# Editing a nanobody against a Tissierellia methyltransferase

The target is a SAM-dependent methyltransferase from Tissierellia, possibly one domain of it.

Target sequence: MISLRLNEICNLVDKNSIVADIGTDHGIIPMMLSKNCISKKIIATDISKNSLEKLEKKLILNDNITNIETRVSDGLDCLDEFEVDTIIISGMGGILIKEILERNLNIAKSANYLILSPNNSLDVLRKILYENNFFIEKEKDVFENQKYYQILKVKRGKDFYKNEYEYLYGKLLIKNKSENLKLFLENEIKKYESILEKINIESKDNERILELNGLIDEIRGILSEF

Starting nanobody, numbered sequentially along its chain: QVQLQESGGGLVQPGGSLRLSCAASGRAGSINNASWFRQAPGKEREFVATAIFSRRRTFYADSVQGRFTVSRDNAKNTVYLQMNSLKPEDTAVYYCAIDLEGDYGGDYGYWGQGTQVTVSS

Modelled complex:
Amino acid sequence: MISLRLNEICNLVDKNSIVADIGTDHGIIPMMLSKNCISKKIIATDISKNSLEKLEKKLILNDNITNIETRVSDGLDCLDEFEVDTIIISGMGGILIKEILERNLNIAKSANYLILSPNNSLDVLRKILYENNFFIEKEKDVFENQKYYQILKVKRGKDFYKNEYEYLYGKLLIKNKSENLKLFLENEIKKYESILEKINIESKDNERILELNGLIDEIRGILSEF
Amino acid sequence: QVQLQESGGGLVQPGGSLRLSCAASGRAGSINNASWFRQAPGKEREFVATAIFSRRRTFYADSVQGRFTVSRDNAKNTVYLQMNSLKPEDTAVYYCAIDLEGDYGGDYGYWGQGTQVTVSS
């Protein structure tokens, strides 16, 4: 019944925190944080008034939930610096999350933690976090509804990356030998091999075949340490 | 189930342009990888382009490099092949193949029935 992805997001939230959930949609995360007595206060934001009205109706029906406030907002615009301890942004593409953070970097940096779960473009997101002196403290991944998701717990600090693939796959997920990441990488090899088969791999000097084999070799190198 | 519909083919003069579309329907999901192939009469099917969207890498056959561009629109579950500076040698039936994020089990991918491109004076 409860999403694995959303459950892992909530598990990363510190007890007694003041939380903003950005793009809350129907308010599932705020309701989970309140019902499980995790957060002291939750600010549920969405650009869609209609989505927030659905949450507001749920709150009326659950009069024992008193710590959720709704705000119509684009990204972080409705927050003040230091207003919240934790900012959650999930269910958006990595480029959109990057834009939200960049537009209000002072607000993003004022929180103790960011909890980020992009739908795509993980490398873009990790690069902007690195460039703006954010440090990824924890990484989690889940497989749900035929898709692999990653979840990042982020604080201010200096991070370090050795290889470009760490931005895409997550150096903590690699270090911890995540089973989900292993399965994801094995599947990516199968997809690349299928593409090569269709390209007619017999042309050894084809630059395109070399590039695809390079991607496969990179992933095999990562997997050899699992 | 996922169904592919290729479109945008037609008759064009040398030097002209066409944009082919490959629309996926039936299943919600992001297109993960896409390839374009073509087959001229009496010839084997040949590679045109592949996009690996998660890596932002696109590969083109030498014969189309610089003239063709692959792109996607995730909101429409559609991949495009923009073909510029078309030559008579580009005349073929064009096919797309895709896989979707979350497809596990080794099927690359879904294939359309093809769309005819004819470059002729």

All structures and outcomes here are computed predictions, and no affinity has been measured.

## CDR2 and its neighbours

Before I order R27E+R55K, is it predicted to hurt binding? Binder R27 grazes target Q146, while binder R55 hydrogen-bonds to target Y169, lies against L215 and forms a salt bridge with E218.

Result: Yes, predicted binding suffers badly, so the starting nanobody remains the working design. The variant has no reliable pose, leaving no contacts to explain the loss or divide the blame.

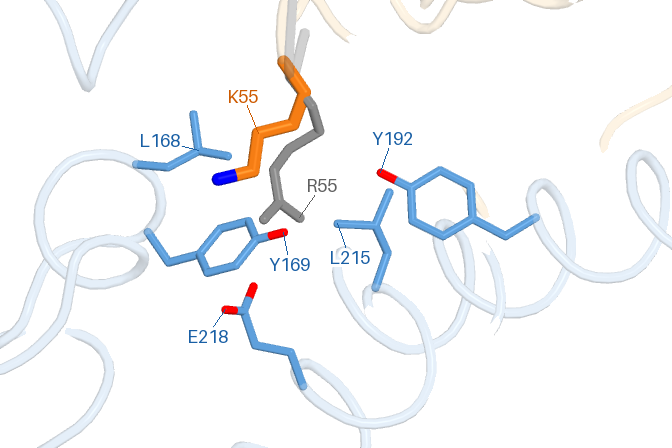
R55K, laid onto the earlier pose near target Y169, L215 and E218, with the old side chain gray, the new one orange and target residues blue. The close-ups each come from a single predicted structure, whose polar contacts are dashed; the text counts only contacts that most of the models share.

Which is predicted to bind more strongly, S54R or the working design? Binder S54 only brushes target L168, E188 and Y192.

Result: The variant appears stronger and becomes the working design. R54 rests against target F184 and forms a salt bridge with E188. Arginine probably suits this spot because its long stem reaches the aromatic ring while its charged tip meets the acid.

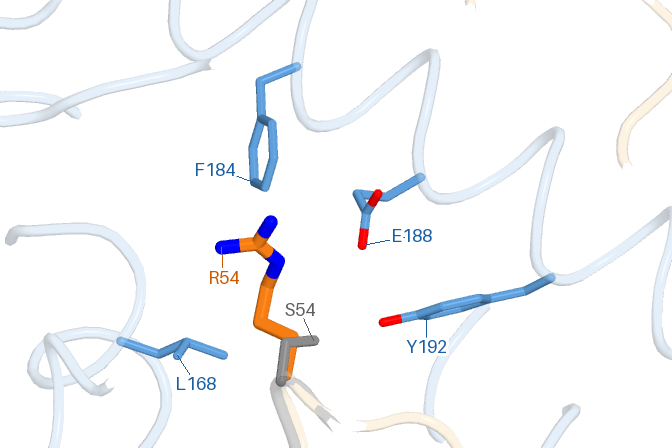
S54R beside target L168, F184, E188 and Y192.

Would you keep R54W+D107P or drop it? Binder R54 holds target F184 and E188, and binder D107 skims target S194 and K198.

Result: Drop it; predicted binding falls sharply, and no dependable pose emerges. Tryptophan cannot form the salt bridge and proline may constrain CDR3, so either could be responsible.

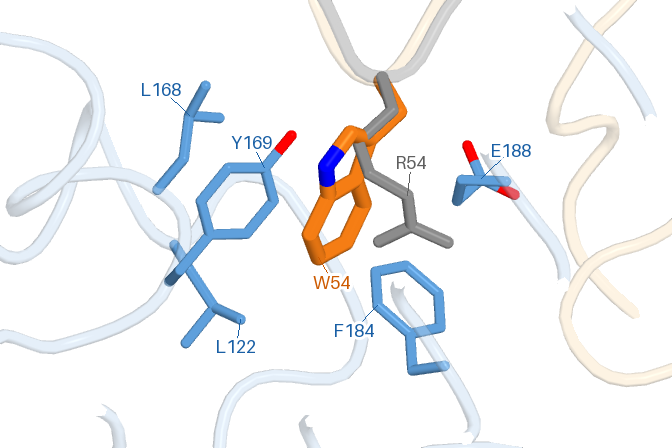
R54W near target L168, F184 and E188.

## The target helix at R208 and nearby surfaces

I need a binder at least as good as the working design. Does F59M+Y104V clear that bar? Binder F59 lies against target R208 and E211, and binder Y104 against target F143 and N187.

Result: Yes, it is predicted to surpass it, and both edits carry forward. M59 adds target L212 to its contacts, V104 only grazes N187, and binder R54 gains target L168. Flexible methionine may fit the helix better, though neither edit is tested alone.

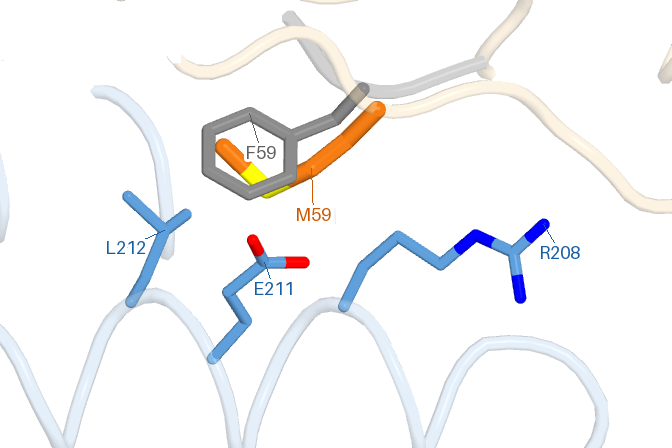
F59M against target R208, E211 and L212.

Can I order N32D+R57F without worrying about losing binding? Binder N32 hydrogen-bonds to target E188, while binder R57 forms a salt bridge with target E211 and touches L215.

Result: Yes, binding is predicted to improve, and both edits join the working design. D32 forms a salt bridge with target K191, despite sitting near the like charge of E188. F57 covers target R208, E211 and L212, while binder M59 trades L212 for target I199. The new charge pair and the aromatic packing may both contribute.

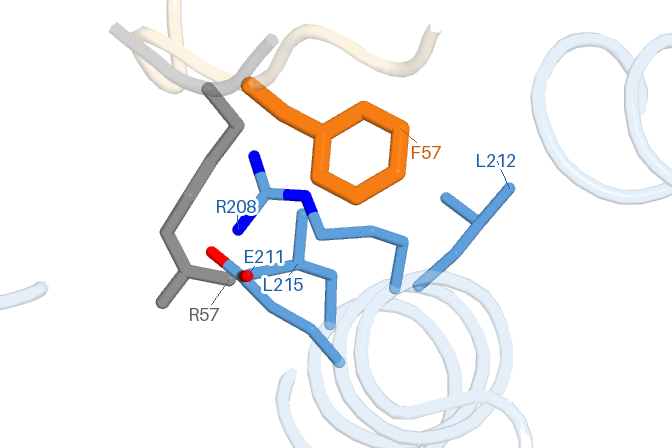
R57F with target R208, E211, L212 and L215.

## Around target K191 and Y192

Is R55K+D99L bad news for predicted binding? Binder R55 contacts target L168, Y169, L215 and E218, and binder D99 rests against target K191.

Result: Yes, predicted binding suffers greatly, and the working design stays. K55 keeps all those partners except L168, and L99 still touches K191. Elsewhere, binder D32 loses its salt bridge to K191 and binder R54 leaves target F184. Both variants containing R55K fare poorly, which casts suspicion on lysine without isolating it.

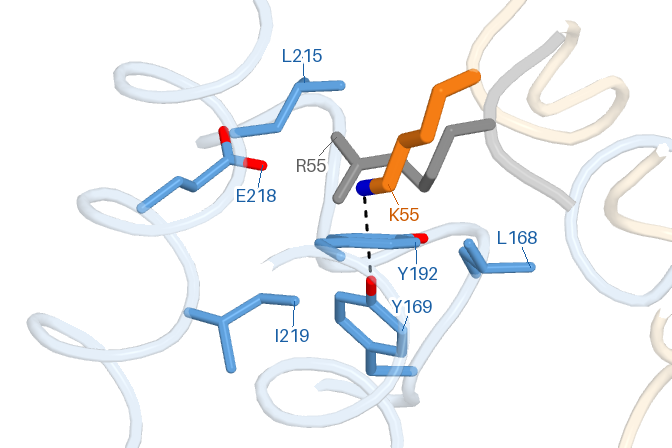
R55K among target L168, Y169, L215 and E218.

Before D32Y+D103I goes on the order sheet, is it expected to hurt binding? Binder D32 pairs with target K191, and binder D103 makes a backbone hydrogen bond to target N187.

Result: Yes, predicted binding drops steeply, so neither edit is kept. Y32 packs against and hydrogen-bonds to target E188 and Y192, and the backbone bond at 103 moves to K191. The pose shifts, and the salt bridges from binder R54 to target E188 and binder E101 to target K147 disappear. Tyrosine's new contacts seem a poor exchange for the lost charge pairs.

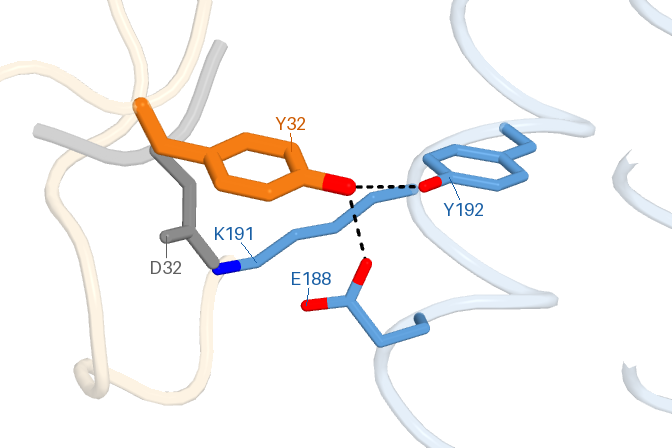
D32Y beside target E188, K191 and Y192.

Rank S30G+I52K against the working design: which should bind more strongly? Binder S30 lightly touches target K147, and binder I52 nestles against target Y192 and I195.

Result: The working design is predicted to be far stronger and stays. The variant finds no convincing pose. Putting a charge against a hydrophobic patch is a plausible cause, although glycine could also loosen CDR1.

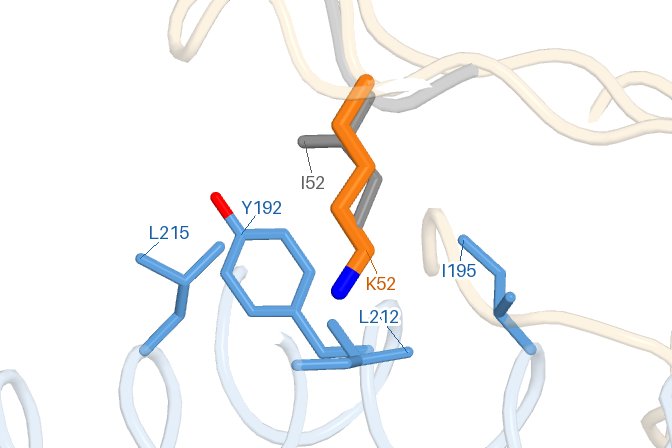
I52K, laid onto the earlier pose, near target Y192, I195, L212 and L215.

## CDR3 and the target helix from N187 to K198

Would you keep or drop L100F+V104A? Binder L100 makes a backbone hydrogen bond to target K191, and binder V104 grazes target N187.

Result: Drop it; predicted binding declines. The pose shifts, with F100 only brushing K191 and A104 meeting target F143, Y148 and the backbone of Q146. Binder D32 loses its K191 salt bridge, and binder N33 leaves target I195. The loop's new footing may come at the expense of its hold on the helix.

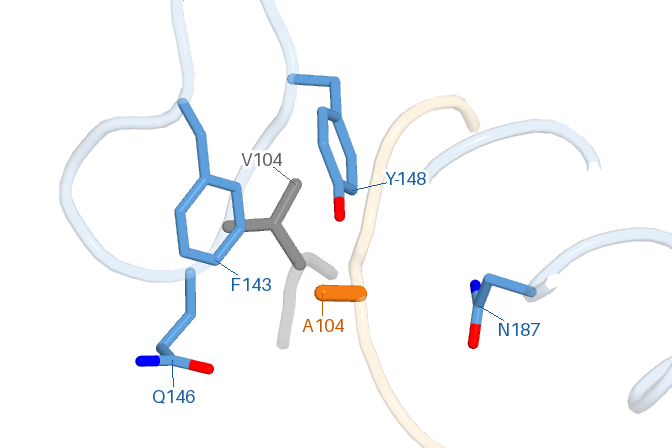
V104A near target F143, Q146, Y148 and N187, with the old binder laid onto the new pose.

If I need to match the working design, does R54T+Y108F qualify? Binder R54 contacts target L168, F184 and E188, while binder Y108 skims target S194 and K198.

Result: No, it is predicted to fall short and is set aside. F108 settles against target I195 and K198, but T54 only brushes target D123, L168 and Y192. Like the original serine, threonine is short and uncharged, so losing arginine's reach is the likelier cause.

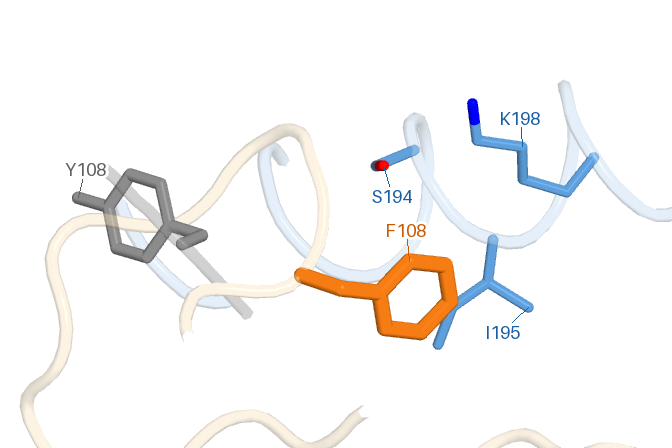
Y108F near target S194, I195 and K198, with the old binder laid onto the new pose.

Can I order D99W and expect to preserve binding? Binder D99 lies against target K191.

Result: No, predicted binding drops, and D99 stays. W99 spreads across target K191, S194 and I195, but binder D32 loses its salt bridge, binder N33 leaves I195, and binder T58 loses a backbone hydrogen bond to target R208. The large ring probably crowds its neighbours out of useful contacts.

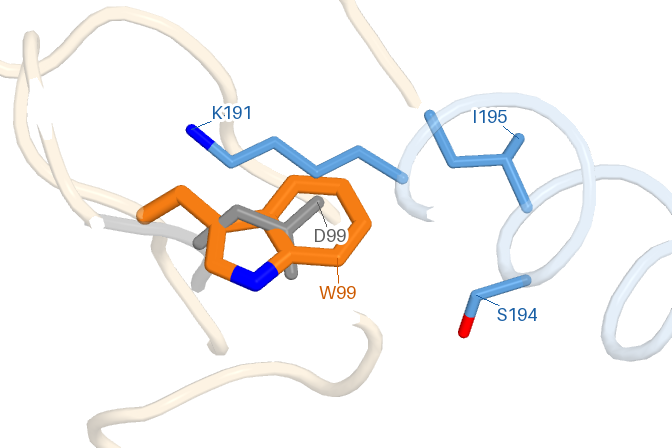
D99W against target K191, S194 and I195.

Does D32N+Y108F spell trouble for predicted binding? Binder D32 pairs with target K191 near E188, and binder Y108 sits lightly against target S194 and K198.

Result: Yes, predicted binding suffers severely, and the variant is discarded. The pose shifts, N32 only grazes E188, and F108 touches target I195. The K191 salt bridge is gone, as is binder L100's backbone bond to that lysine. Y108F appears in a milder loss alongside R54T, which points tentatively to the missing charge at 32.

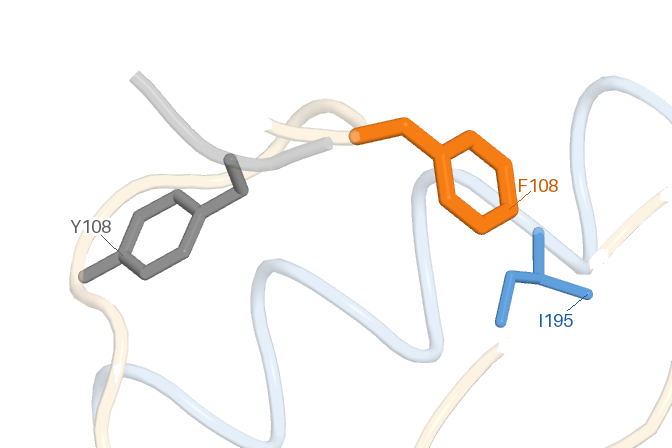
Y108F beside target I195, with the old binder laid onto the new pose.

Before I order R27T+Y108N, should I expect it to hurt binding? Binder R27 has no consistent target contact, and binder Y108 only brushes target S194 and K198.

Result: Yes, predicted binding suffers, so the working design is unchanged. Neither new residue makes a lasting contact, yet the pose shifts and the salt bridges from binder D32 to target K191 and binder R56 to target D123 break. Contacts at the edited sites do not explain this, though an effect on loop shape might.

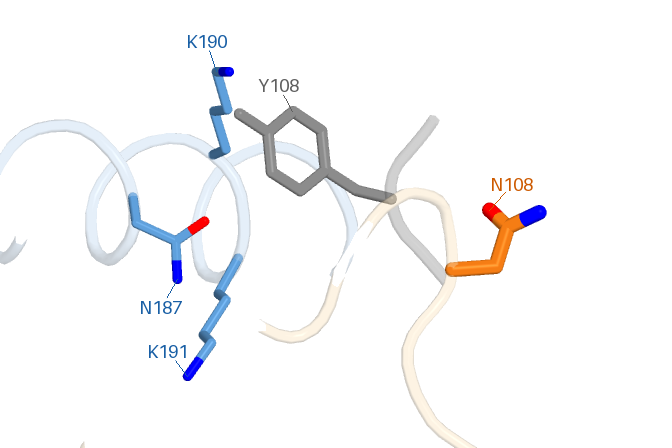
Y108N near target N187, K190 and K191.

## The target helices at I195 and L212

Which comes out stronger in the prediction, N33E+F57Y or the working design? Binder N33 touches target I195, and binder F57 covers target R208, E211 and L212.

Result: The working design is predicted to bind much more strongly and is retained. E33 touches target K191 and I195, while Y57 keeps the ring's contacts and adds a hydrogen bond to the R208 backbone. Binder E101 loses its salt bridge to target K147. These changes hardly explain so large a drop, though added polarity beside I195 or L212 may be costly.

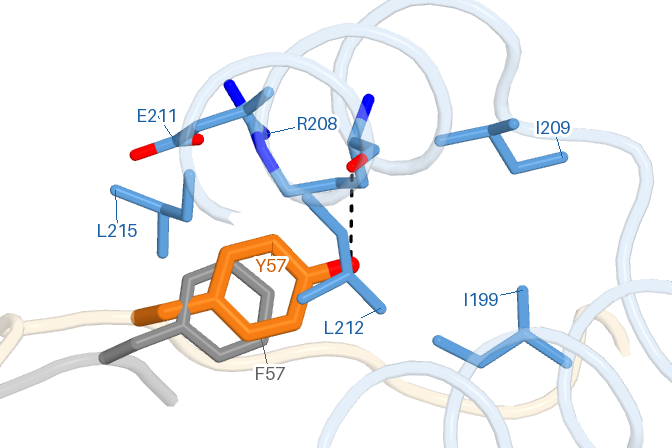
F57Y among target I199, R208, E211 and L212.

Is D32K one to keep or drop? Binder D32 forms a salt bridge with target K191 while lying close to E188.

Result: Drop it; predicted binding is far weaker. K32 pairs with E188, but binder R54 loses its own bridge to that residue. Binder D99 picks up a salt bridge to K191, which apparently does not compensate. Lysine likely competes for an acid that R54 already serves.

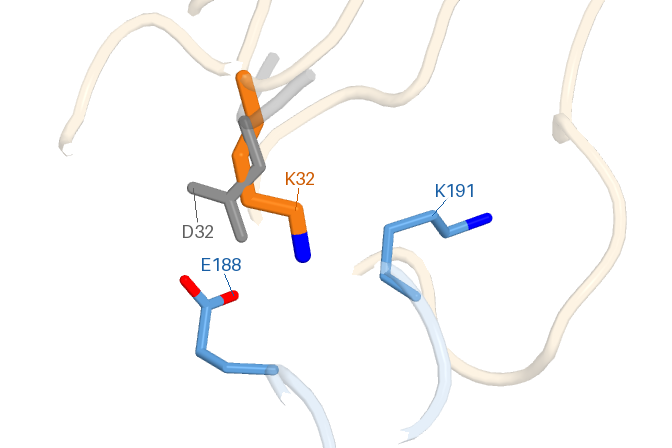
D32K with target E188 and K191.

Does D99Q clear the bar of binding at least as well as the working design? Binder D99 rests against target K191.

Result: Yes, it is predicted to match it, and with no clear gain D99 stays. Q99 touches target K191 and I195 and hydrogen-bonds to the K191 backbone. A negative charge thus seems dispensable here, provided the replacement is polar and modest in size.

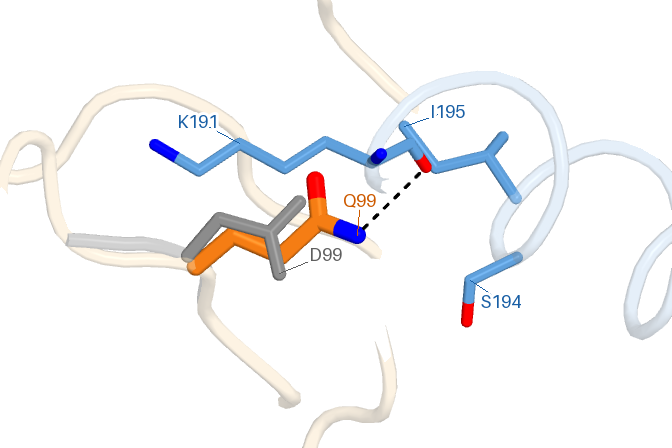
D99Q near target K191, S194 and I195.

## What the target wants from a binder

The best design carries N32D+S54R+R57F+F59M+Y104V and is predicted to bind far better than the starting nanobody.

Final sequence: QVQLQESGGGLVQPGGSLRLSCAASGRAGSIDNASWFRQAPGKEREFVATAIFRRRFTMYADSVQGRFTVSRDNAKNTVYLQMNSLKPEDTAVYYCAIDLEGDVGGDYGYWGQGTQVTVSS

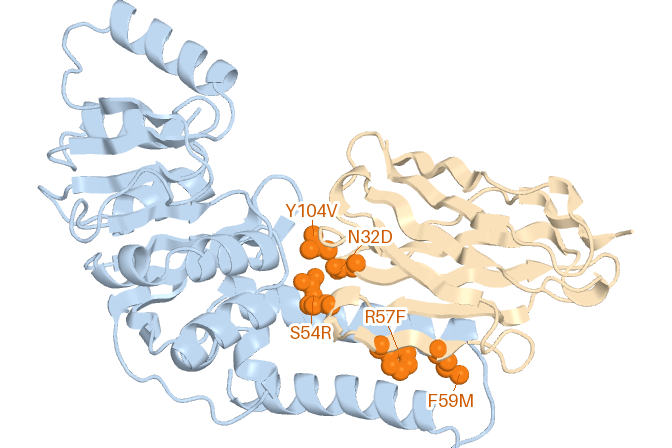
The whole final complex, with the target pale blue, the binder pale orange and the side chains that differ from the start as orange spheres.

The predictions favor complementary charges around target E188 and K191. Arginine at binder position 54 reaches E188 while packing against target L168 and F184, and aspartate at 32 pairs with K191. Single edits support both choices, with arginine beating serine and aspartate far ahead of lysine. The modelled interface also keeps salt bridges from binder R55, R56 and E101 to target E218, D123 and K147, respectively.

Along the target helices, the predictions favor hydrophobic side chains. Binder I52 meets target Y192 and I195, binder F57 covers target R208, E211 and L212, and binder M59 reaches target I199, I201, R208 and I209. These preferences are less certain because they come from paired edits. Binder position 99 accepts aspartate or glutamine, and 104 can do without a large ring.

The predictions argue against lysine at binder position 32 and tryptophan at 99. More tentatively, they discourage lysine at 52 or 55, replacing R54 or Y108, and neutralizing D32. Extra contacts at an edited site are a poor guide when neighbouring residues lose their hold on the target.